# Nanobody mutations against bacterial ribosomal protein uL6

The target is the bacterial large ribosomal subunit protein uL6.

Target sequence: MSRIGKKPITIPTGVEVTITGHSVAIKGPKGTLRREFPAEVKIAKEKDHLVCSIPPESDKAVRAKFGLVRSLLNNMVIGVTKGFTRELEVVGLGYKVKAEGPKVTFNIGYSHPVVFEPPKEVSLKVEPGAKQPGGLDVAARVIVTGIDKQMVGQVAADIRAIKPPCHYKGTGIRYAGEQVRIKEGKKLAA

Starting nanobody, numbered sequentially along the chain: QVQLQESGGGLVQAGGSLRLSCAASGSISSFRRMGWYRQAPGKQRELVAHSINAGPPKYADSVKGRFTISRDNAKNTVYLQMNSLKPEDTAVYYCNANTYALLGEPDNYWGQGTQVTVSS

The two are predicted to dock like this:
């Protein structure tokens, strides 16, 4: 195995990569992403690939940066081609979620509706919920989509934080597939 | 890029009220967190209140029930309504905001501060 230890990143058709010093811009069908990277990791464009390299005999900290840089570059390529998606489930009896243009309105047991406005780089889609065997039904699903993996993750986290899952009832907003631990409530003492 | 300007500070008697404003200018983007911090002389800067997008506001214990944060997205302005003011509220109040920035762009901004002085 190469001392680098990682395969090159394929540059798909329709993707353009520009490297200026330690700045890398990746342009694709869905948009453009740009980032500055640590100087310890050399990034080179070979015709159809991005290649990262570090000095031989690099220590553990530099090898960790190498892995991070490769992962970020790969995510940038995926982001500008396929995009990134996170799915949230809105769980609770009588809860309603409505899309109104780019905004989403949550009626989830607060005294007022809660309106979430995403940044323009992220789009939200509201999908029907589903019955769940052995659990509470999903009232609605919210699909978060964008080219920047970190921004998609942050938006999804902010939506979940509107009403995090209740450990007693299991109601609230959760990630699809999130395990929500339900506490037993019968042994409460003052 | 984005600039934050506080206003509404000043001198007020204990028990009185002030309303601070923070207006954003420049390249205006969707703000994620908007809030207020304060720093009294000789003390560390502390959170007073913030909200993250549509999430519920959070307040420091020392101001709960007296201060209310609100936002006007049409004006890109955040407010802090300060009621029942105490001398202990005397500090420089700073507006803070962050944005949903693209990877590698600045995403955190501070205002210059506005003085609030509460006399006995």
């Amino acid at each position: 195995m190469s001392r680098i230890g990682k395969k090159p990143i394929t540059i798909p058709t329709g993707v353009e990569v520009t490297i200026t010093g330690h700045s890398v811009a990746i342009k694709g069908p869905k948009g453009t992403l740009r980032r500055e990277f640590p100087a310890e990791v050399k990034i080179a464009k070979e015709k159809d690939h991005l290649v990262c390299s570090i000095p031989p005999e690099s220590d553990k900290a530099v090898r960790a940066k190498f892995g991070l840089v490769r992962s970020l570059l790969n995510n940038m390529v995926i982001g500008v081609t396929k995009g990134f998606t996170r799915e949230l489930e809105v769980v609770g009896l009588g809860y309603k979620v409505k899309a109104e243009g780019p905004k989403v309105t949550f009626n989830i047991g607060y005294s007022h509706p809660v309106v979430f406005e995403p940044p323009k780089e992220v789009s939200l889609k509201v999908e029907p919920g589903a019955k769940q065997p052995g659990g509470l039904d999903v009232a609605a699903r919210v699909i978060v989509t964008g080219i920047d993996k970190q921004m998609v993750g942050q938006v999804a986290a902010d939506i979940r934080a509107i009403k995090p899952p209740c450990h007693y009832k299991g109601t609230g907003i959760r990630y699809a597939g999130e395990q929500v631990r339900i506490k037993e409530g019968k042994k409460l003492a003052a | 890029q984005v600039q934050l300007q506080e206003s509404g500070g000043g001198l007020v008697q204990a028990g009185g009220s002030l309303r601070l404003s923070c207006a954003a200018s420049g390249s205006i983007s969707s703000f994620r967190r908007m809030g207020w911090y304060r720093q009294a002389p000789g003390k560390q800067r502390e959170l007073v209140a913030h909200s993250i997008n549509a999430g519920p506001p959070k307040y420091a214990d020392s101001v709960k029930g007296r201060f209310t944060i609100s936002r006007d997205n049409a004006k890109n302005t955040v407010y802090l309504q300060m009621n029942s003011l105490k001398p202990e509220d005397t500090a420089v109040y700073y507006c803070n905001a962050n944005t949903y920035a693209l990877l590698g762009e600045p995403d955190n901004y501070w205002g210059q501060g506005t003085q609030v002085t509460v006399s006995s």

All structures and outcomes here come from computational predictions, and none reflects a measured affinity.

## P56I, Y100D, L103S and G104R

The first candidate combines P56I in CDR2 with Y100D, L103S and G104R in CDR3, and is predicted to be severely damaging relative to the starting design. No reliable binding pose emerges.

In the starting nanobody, Tyr100 packs against target Pro119, Met151, Gln154, Val155 and Asp158, and hydrogen-bonds to Asp158. Binder Leu103 rests on target Arg35 and Met76, while Pro56 and Gly104 make little contact. Replacing a ring and a hydrophobic chain with small polar groups plausibly undermines this packing, though the four effects cannot be separated.

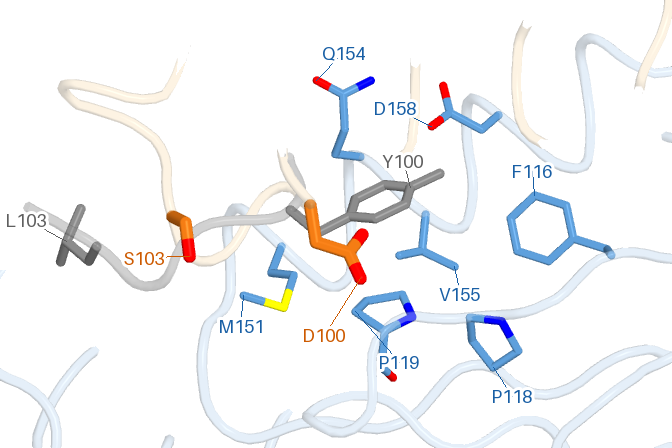
Y100D and L103S are overlaid on the earlier pose near target Pro119, Met151 and Asp158, with old side chains gray, new ones orange and target residues blue. Here and below, any dashes link polar atoms that lie close in one sampled model; the text goes by what most predictions agree on, which may be fewer bonds.

## I52Y, A54V and Y100M

Pairing I52Y and A54V in CDR2 with Y100M is predicted to be highly damaging. The complex cannot be modelled with confidence. Binder Ile52 and Ala54 originally touch target Asp158 and Phe116, respectively, and both become bulkier. Methionine keeps position 100 hydrophobic but lacks the flat ring and hydroxyl. Any of these changes could be responsible.

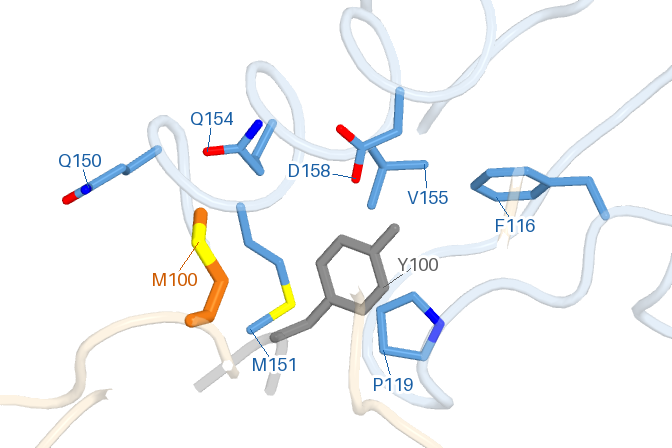
Y100M is overlaid on the earlier pose beside target Pro119, Met151, Val155 and Asp158.

## R32N

On its own, R32N in CDR1 is predicted to be severely damaging. Binder Arg32 lies against target Gln154 and forms a salt bridge with Asp158. Asparagine is shorter and neutral, and the candidate has no dependable pose, suggesting that arginine's reach, charge or both help locate the nanobody.

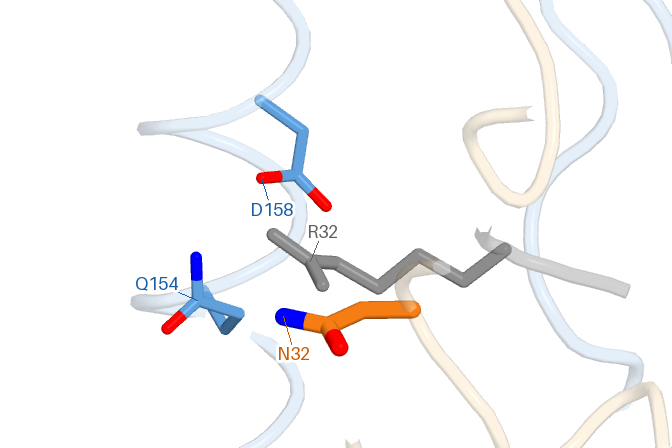
R32N is shown with target Gln154 and Asp158.

## N53Y

The CDR2 mutation N53Y is predicted to be damaging. Binder Asn53 packs on target Phe116 and hydrogen-bonds to the backbone of Glu117. Tyrosine touches both residues but loses the hydrogen bond. Binder Ile52 also loses contact with target Asp158, and Leu102 with target Met151. A large ring appears to be a poor substitute for a small, well-placed amide.

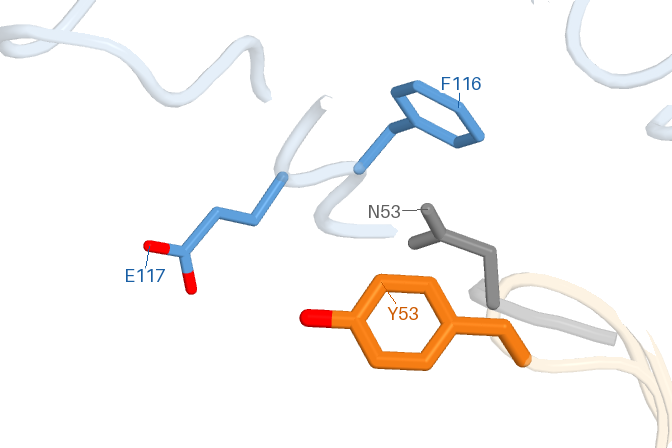
N53Y is shown with target Phe116 and Glu117.

## R32V

Severe damage is predicted for R32V, which leaves the nanobody without a credible placement. Valine is short and nonpolar, so it cannot form the salt bridge to target Asp158. With polar and hydrophobic replacements both faring badly, the long, positively charged side chain is the likely requirement.

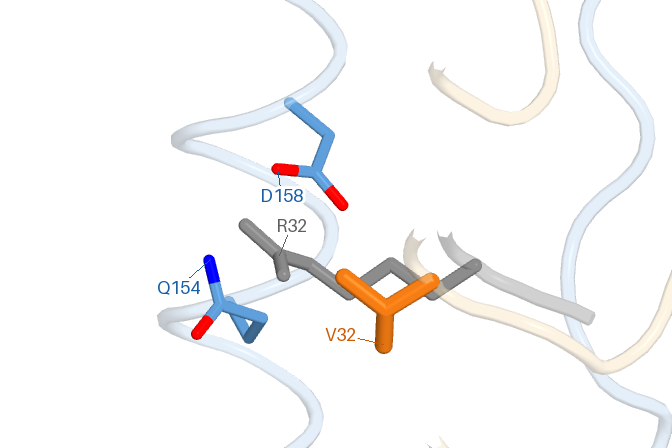
R32V is overlaid on the earlier pose next to target Gln154 and Asp158.

## A54L, A101M and L103W

Together, A54L, A101M and L103W are predicted to be tolerated, roughly matching the starting design, which remains the best design so far.

Binder Leu54 contacts target Val115 where alanine contacted Phe116, and Met101 only grazes target Gln150 and Met151. Trp103 has no consistent contact, giving up leucine's packing and its backbone hydrogen bond to target Asp148. Binder Tyr100 also stops packing on target Asp158. The contacts do not explain why these losses cost so little.

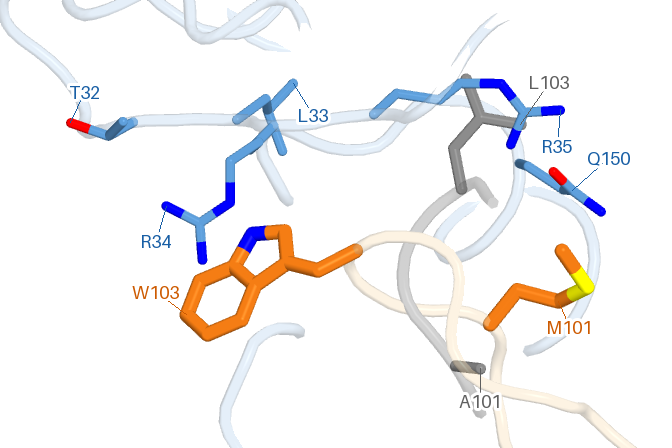
L103W and A101M are shown with target Leu33, Arg35 and Gln150, with the old binder overlaid on the new pose.

## Y100V

Y100V is predicted to be highly damaging even without other mutations. No trustworthy pose is found. Valine is too short to span the surface that tyrosine covers, from target Pro119 to Asp158, and offers no hydroxyl. Hydrophobic character alone therefore seems insufficient here.

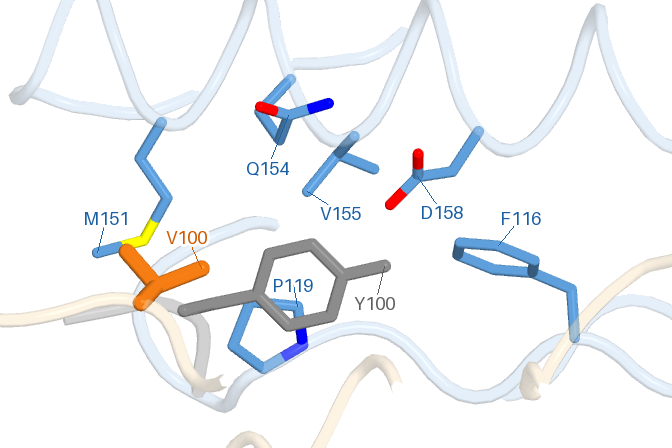
Y100V is overlaid on the earlier pose near target Pro119, Met151, Val155 and Asp158.

## L102N

In CDR3, L102N is predicted to be damaging. Binder Leu102 packs against target Glu121 and Met151, whereas asparagine only brushes Asp148 and Met151. In CDR2, binder Ala54 gains contact with target Ile162 and Ile52 loses Asp158. The change thus extends beyond the mutated loop, and its cost cannot be assigned to local packing alone.

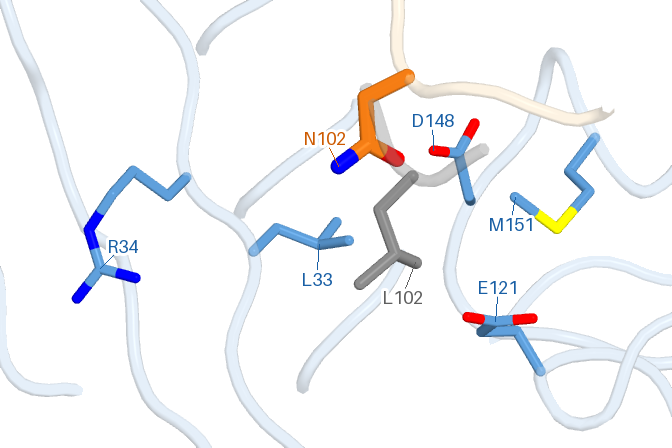
L102N is shown with target Glu121, Asp148 and Met151.

## S30Y, Y100F, L102V and L103I

The combination of S30Y, Y100F, L102V and L103I is predicted to be severely damaging. Its binding position is unresolved. Binder Ser30, which touches target Pro119, becomes much larger, Tyr100 loses its hydroxyl, and two leucines become beta-branched residues. Individually modest changes in shape may add up, so this candidate does not establish that the hydroxyl is necessary.

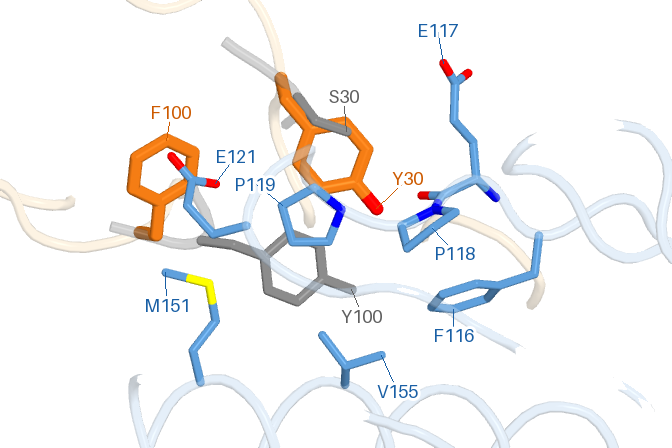
Y100F and S30Y are overlaid on the earlier pose near target Phe116, Pro119 and Met151.

## L102D

L102D is predicted to be advantageous, and this candidate becomes the best design so far. Binder Asp102 makes no persistent target contact, abandoning leucine's packing on Glu121 and Met151. The backbone hydrogen bond from binder Leu103 to target Asp148 also disappears.

These contacts do not account for the gain, or for the opposite result with the similarly sized asparagine. They do suggest that leucine's packing at position 102 is dispensable.

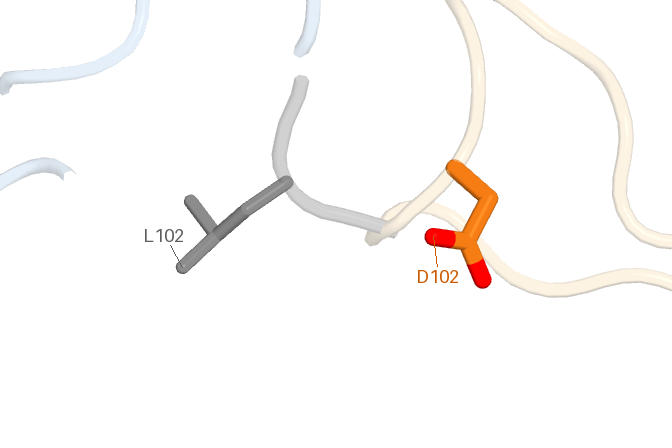
L102D is shown with the old binder overlaid on the new pose and no target residue close enough to draw.

## G55L, N98A and A101P

Adding G55L, N98A and A101P to the Asp102 design is predicted to be advantageous. All three are carried forward.

Binder Leu55 packs on target Asp158 and Ala161, where glycine only skimmed Ile162. Pro101 packs on target Gln150 and Gln154 and may also stiffen CDR3, while position 98 stays out of contact. Binder Leu103 recovers its backbone hydrogen bond to target Asp148.

The new packing plausibly outweighs two costs: binder Asp102 now sits near the like-charged target Asp148, and Tyr100 no longer packs on target Met151 or Asp158. No mutation can be credited individually.

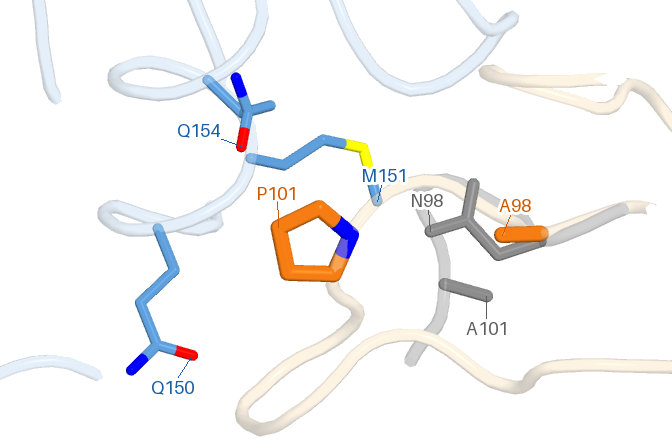
A101P and N98A are shown with target Gln150, Met151 and Gln154, with the old binder overlaid on the new pose.

## Y100W

Y100W is predicted to be tolerated, with no clear gain, so the best design so far keeps tyrosine. Tryptophan preserves the contacts with target Pro119, Gln154 and Val155 and adds Met151 and Asp158. Binder framework residue Asn73 gains a hydrogen bond to target Glu117. Set against the valine result in the starting design, this suggests that a broad aromatic surface suits position 100, although extra contacts need not improve the design.

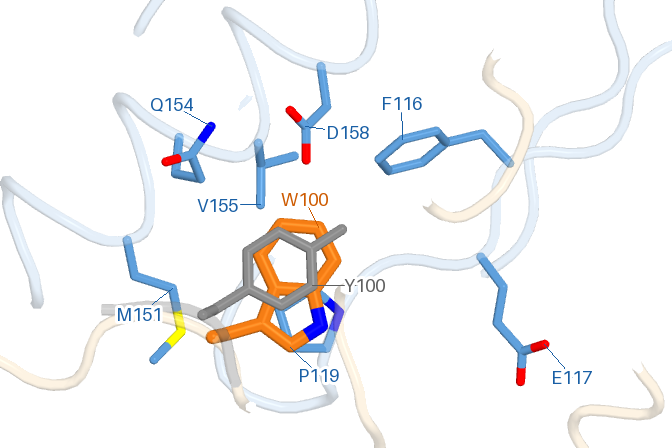
Y100W is shown with target Pro119, Met151, Gln154, Val155 and Asp158.

## N53F, L55G, D102L and L103G

A candidate carrying N53F and L103G with the reversions L55G and D102L is predicted to be damaging.

Binder Phe53 touches target Phe116 and Glu117 without asparagine's hydrogen bond, and Gly55 loses leucine's contacts. Binder Leu103 has been packing on target Leu33, Arg35, Met76 and Asp148, with backbone hydrogen bonds to Arg35 and Asp148. Glycine retains only the bond to Asp148. Renewed packing by binder Leu102 and Tyr100 apparently cannot offset these combined losses.

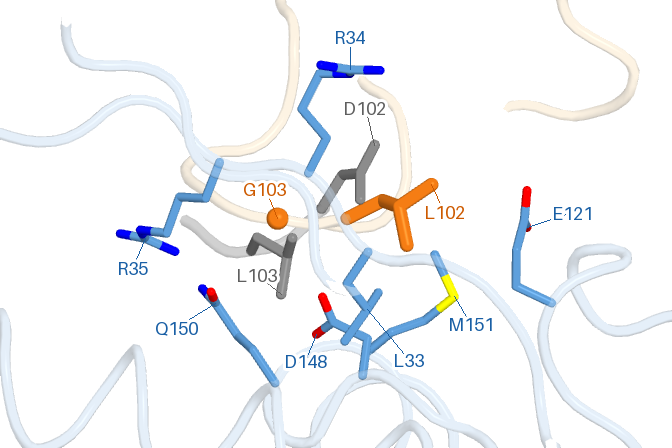
L103G and D102L are shown with target Leu33, Arg35, Glu121, Asp148 and Met151.

## N53T

Damage is predicted for N53T. Binder Thr53 packs on target Phe116 and Asp158 but makes no hydrogen bond to the Glu117 backbone. Binder Leu55 shifts from target Asp158 to Ile162, and Tyr100 regains target Met151. Threonine is small and polar yet loses the same bond as tyrosine, suggesting that the geometry of asparagine's amide matters.

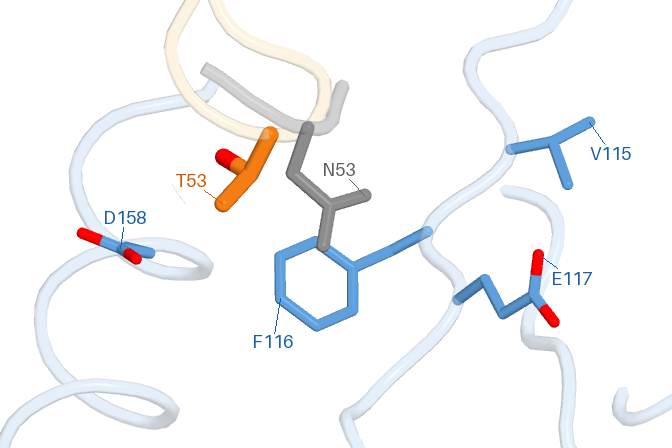
N53T is shown with target Phe116, Glu117 and Asp158.

## S30L, P57L, D102T and E105L

The set S30L, P57L, D102T and E105L is predicted to be advantageous and joins the best design so far.

Binder Leu30 packs on target Glu117, whereas serine made only marginal contact with Pro119. Thr102 lightly touches target Arg35, Asp148 and Met151 and removes the negative charge beside Asp148. Positions 57 and 105 have no stable contact before or after. Binder Asn73 gains a hydrogen bond to target Glu117, and Tyr100 recovers target Met151. Better packing and reduced repulsion are plausible contributors, but neither is tested alone.

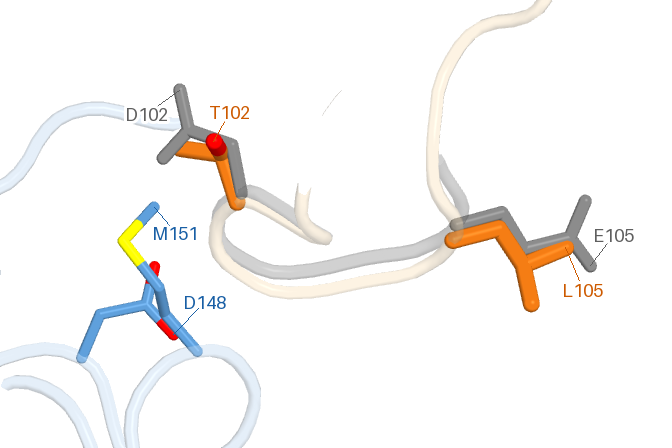
D102T and E105L are shown with target Asp148 and Met151.

## L30I, N53V, L103R and G104L

Introducing L30I, N53V, L103R and G104L is predicted to be damaging.

Binder Val53 loses the hydrogen bond to target Glu117. Arg103 gives up leucine's packing and backbone bonds and scarcely reaches target Arg35 and Gln150, perhaps because its positive charge is unwelcome near Arg35. Binder Leu55 again trades target Asp158 for Ile162. New contacts form between binder Ile30 and target Pro119, Leu104 and target Leu68, and Ser29 and target Lys120, but they appear not to compensate.

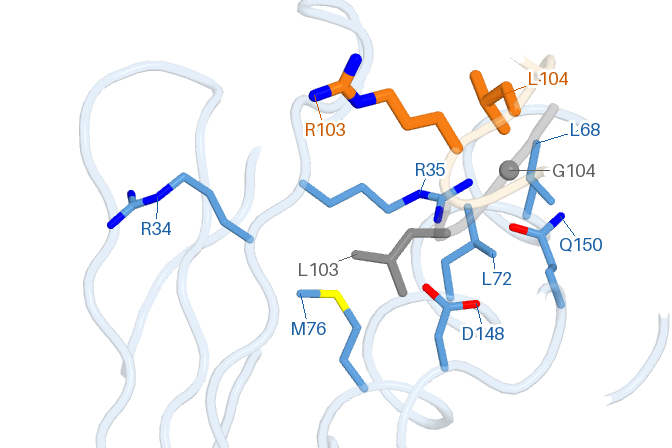
L103R and G104L are shown with target Arg35, Leu68, Met76 and Gln150.

## The final design

The best design overall carries S30L, G55L, P57L, N98A, A101P, L102T and E105L relative to the start. It is predicted to be far better than the starting nanobody, and its interface is modelled with confidence.

Final sequence: QVQLQESGGGLVQAGGSLRLSCAASGSISLFRRMGWYRQAPGKQRELVAHSINALPLKYADSVKGRFTISRDNAKNTVYLQMNSLKPEDTAVYYCNAATYPTLGLPDNYWGQGTQVTVSS

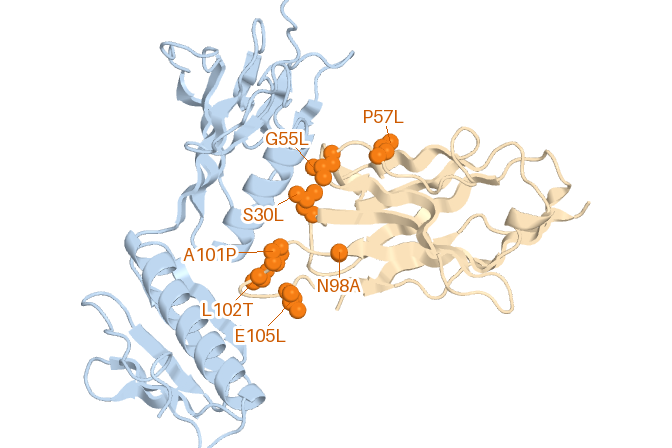
The whole final complex is shown with the target pale blue, the binder pale orange and side chains that differ from the start as orange spheres.

## What uL6 wants from a binder

The predictions favor three features most clearly: arginine at binder position 32 to pair with target Asp158, asparagine at 53 to hydrogen-bond to the target Glu117 backbone, and a large aromatic residue at 100 to cover target Pro119, Met151, Gln154 and Val155. Tyrosine or tryptophan serves at 100.

Binder Leu103 supplies packing around target Leu33, Arg35 and Met76, plus backbone bonds to Arg35 and Asp148, although one candidate tolerates its replacement. Support for binder Leu30 against target Glu117, Leu55 against Asp158 and Ala161, and Pro101 against Gln150 and Gln154 comes only from combined mutations. Position 102 needs little contact and accommodates aspartate or threonine, though asparagine fares poorly.

The predictions disfavor short, neutral side chains at 32, a small aliphatic residue at 100, and added bulk or beta-branching at 53 that sacrifices its hydrogen bond.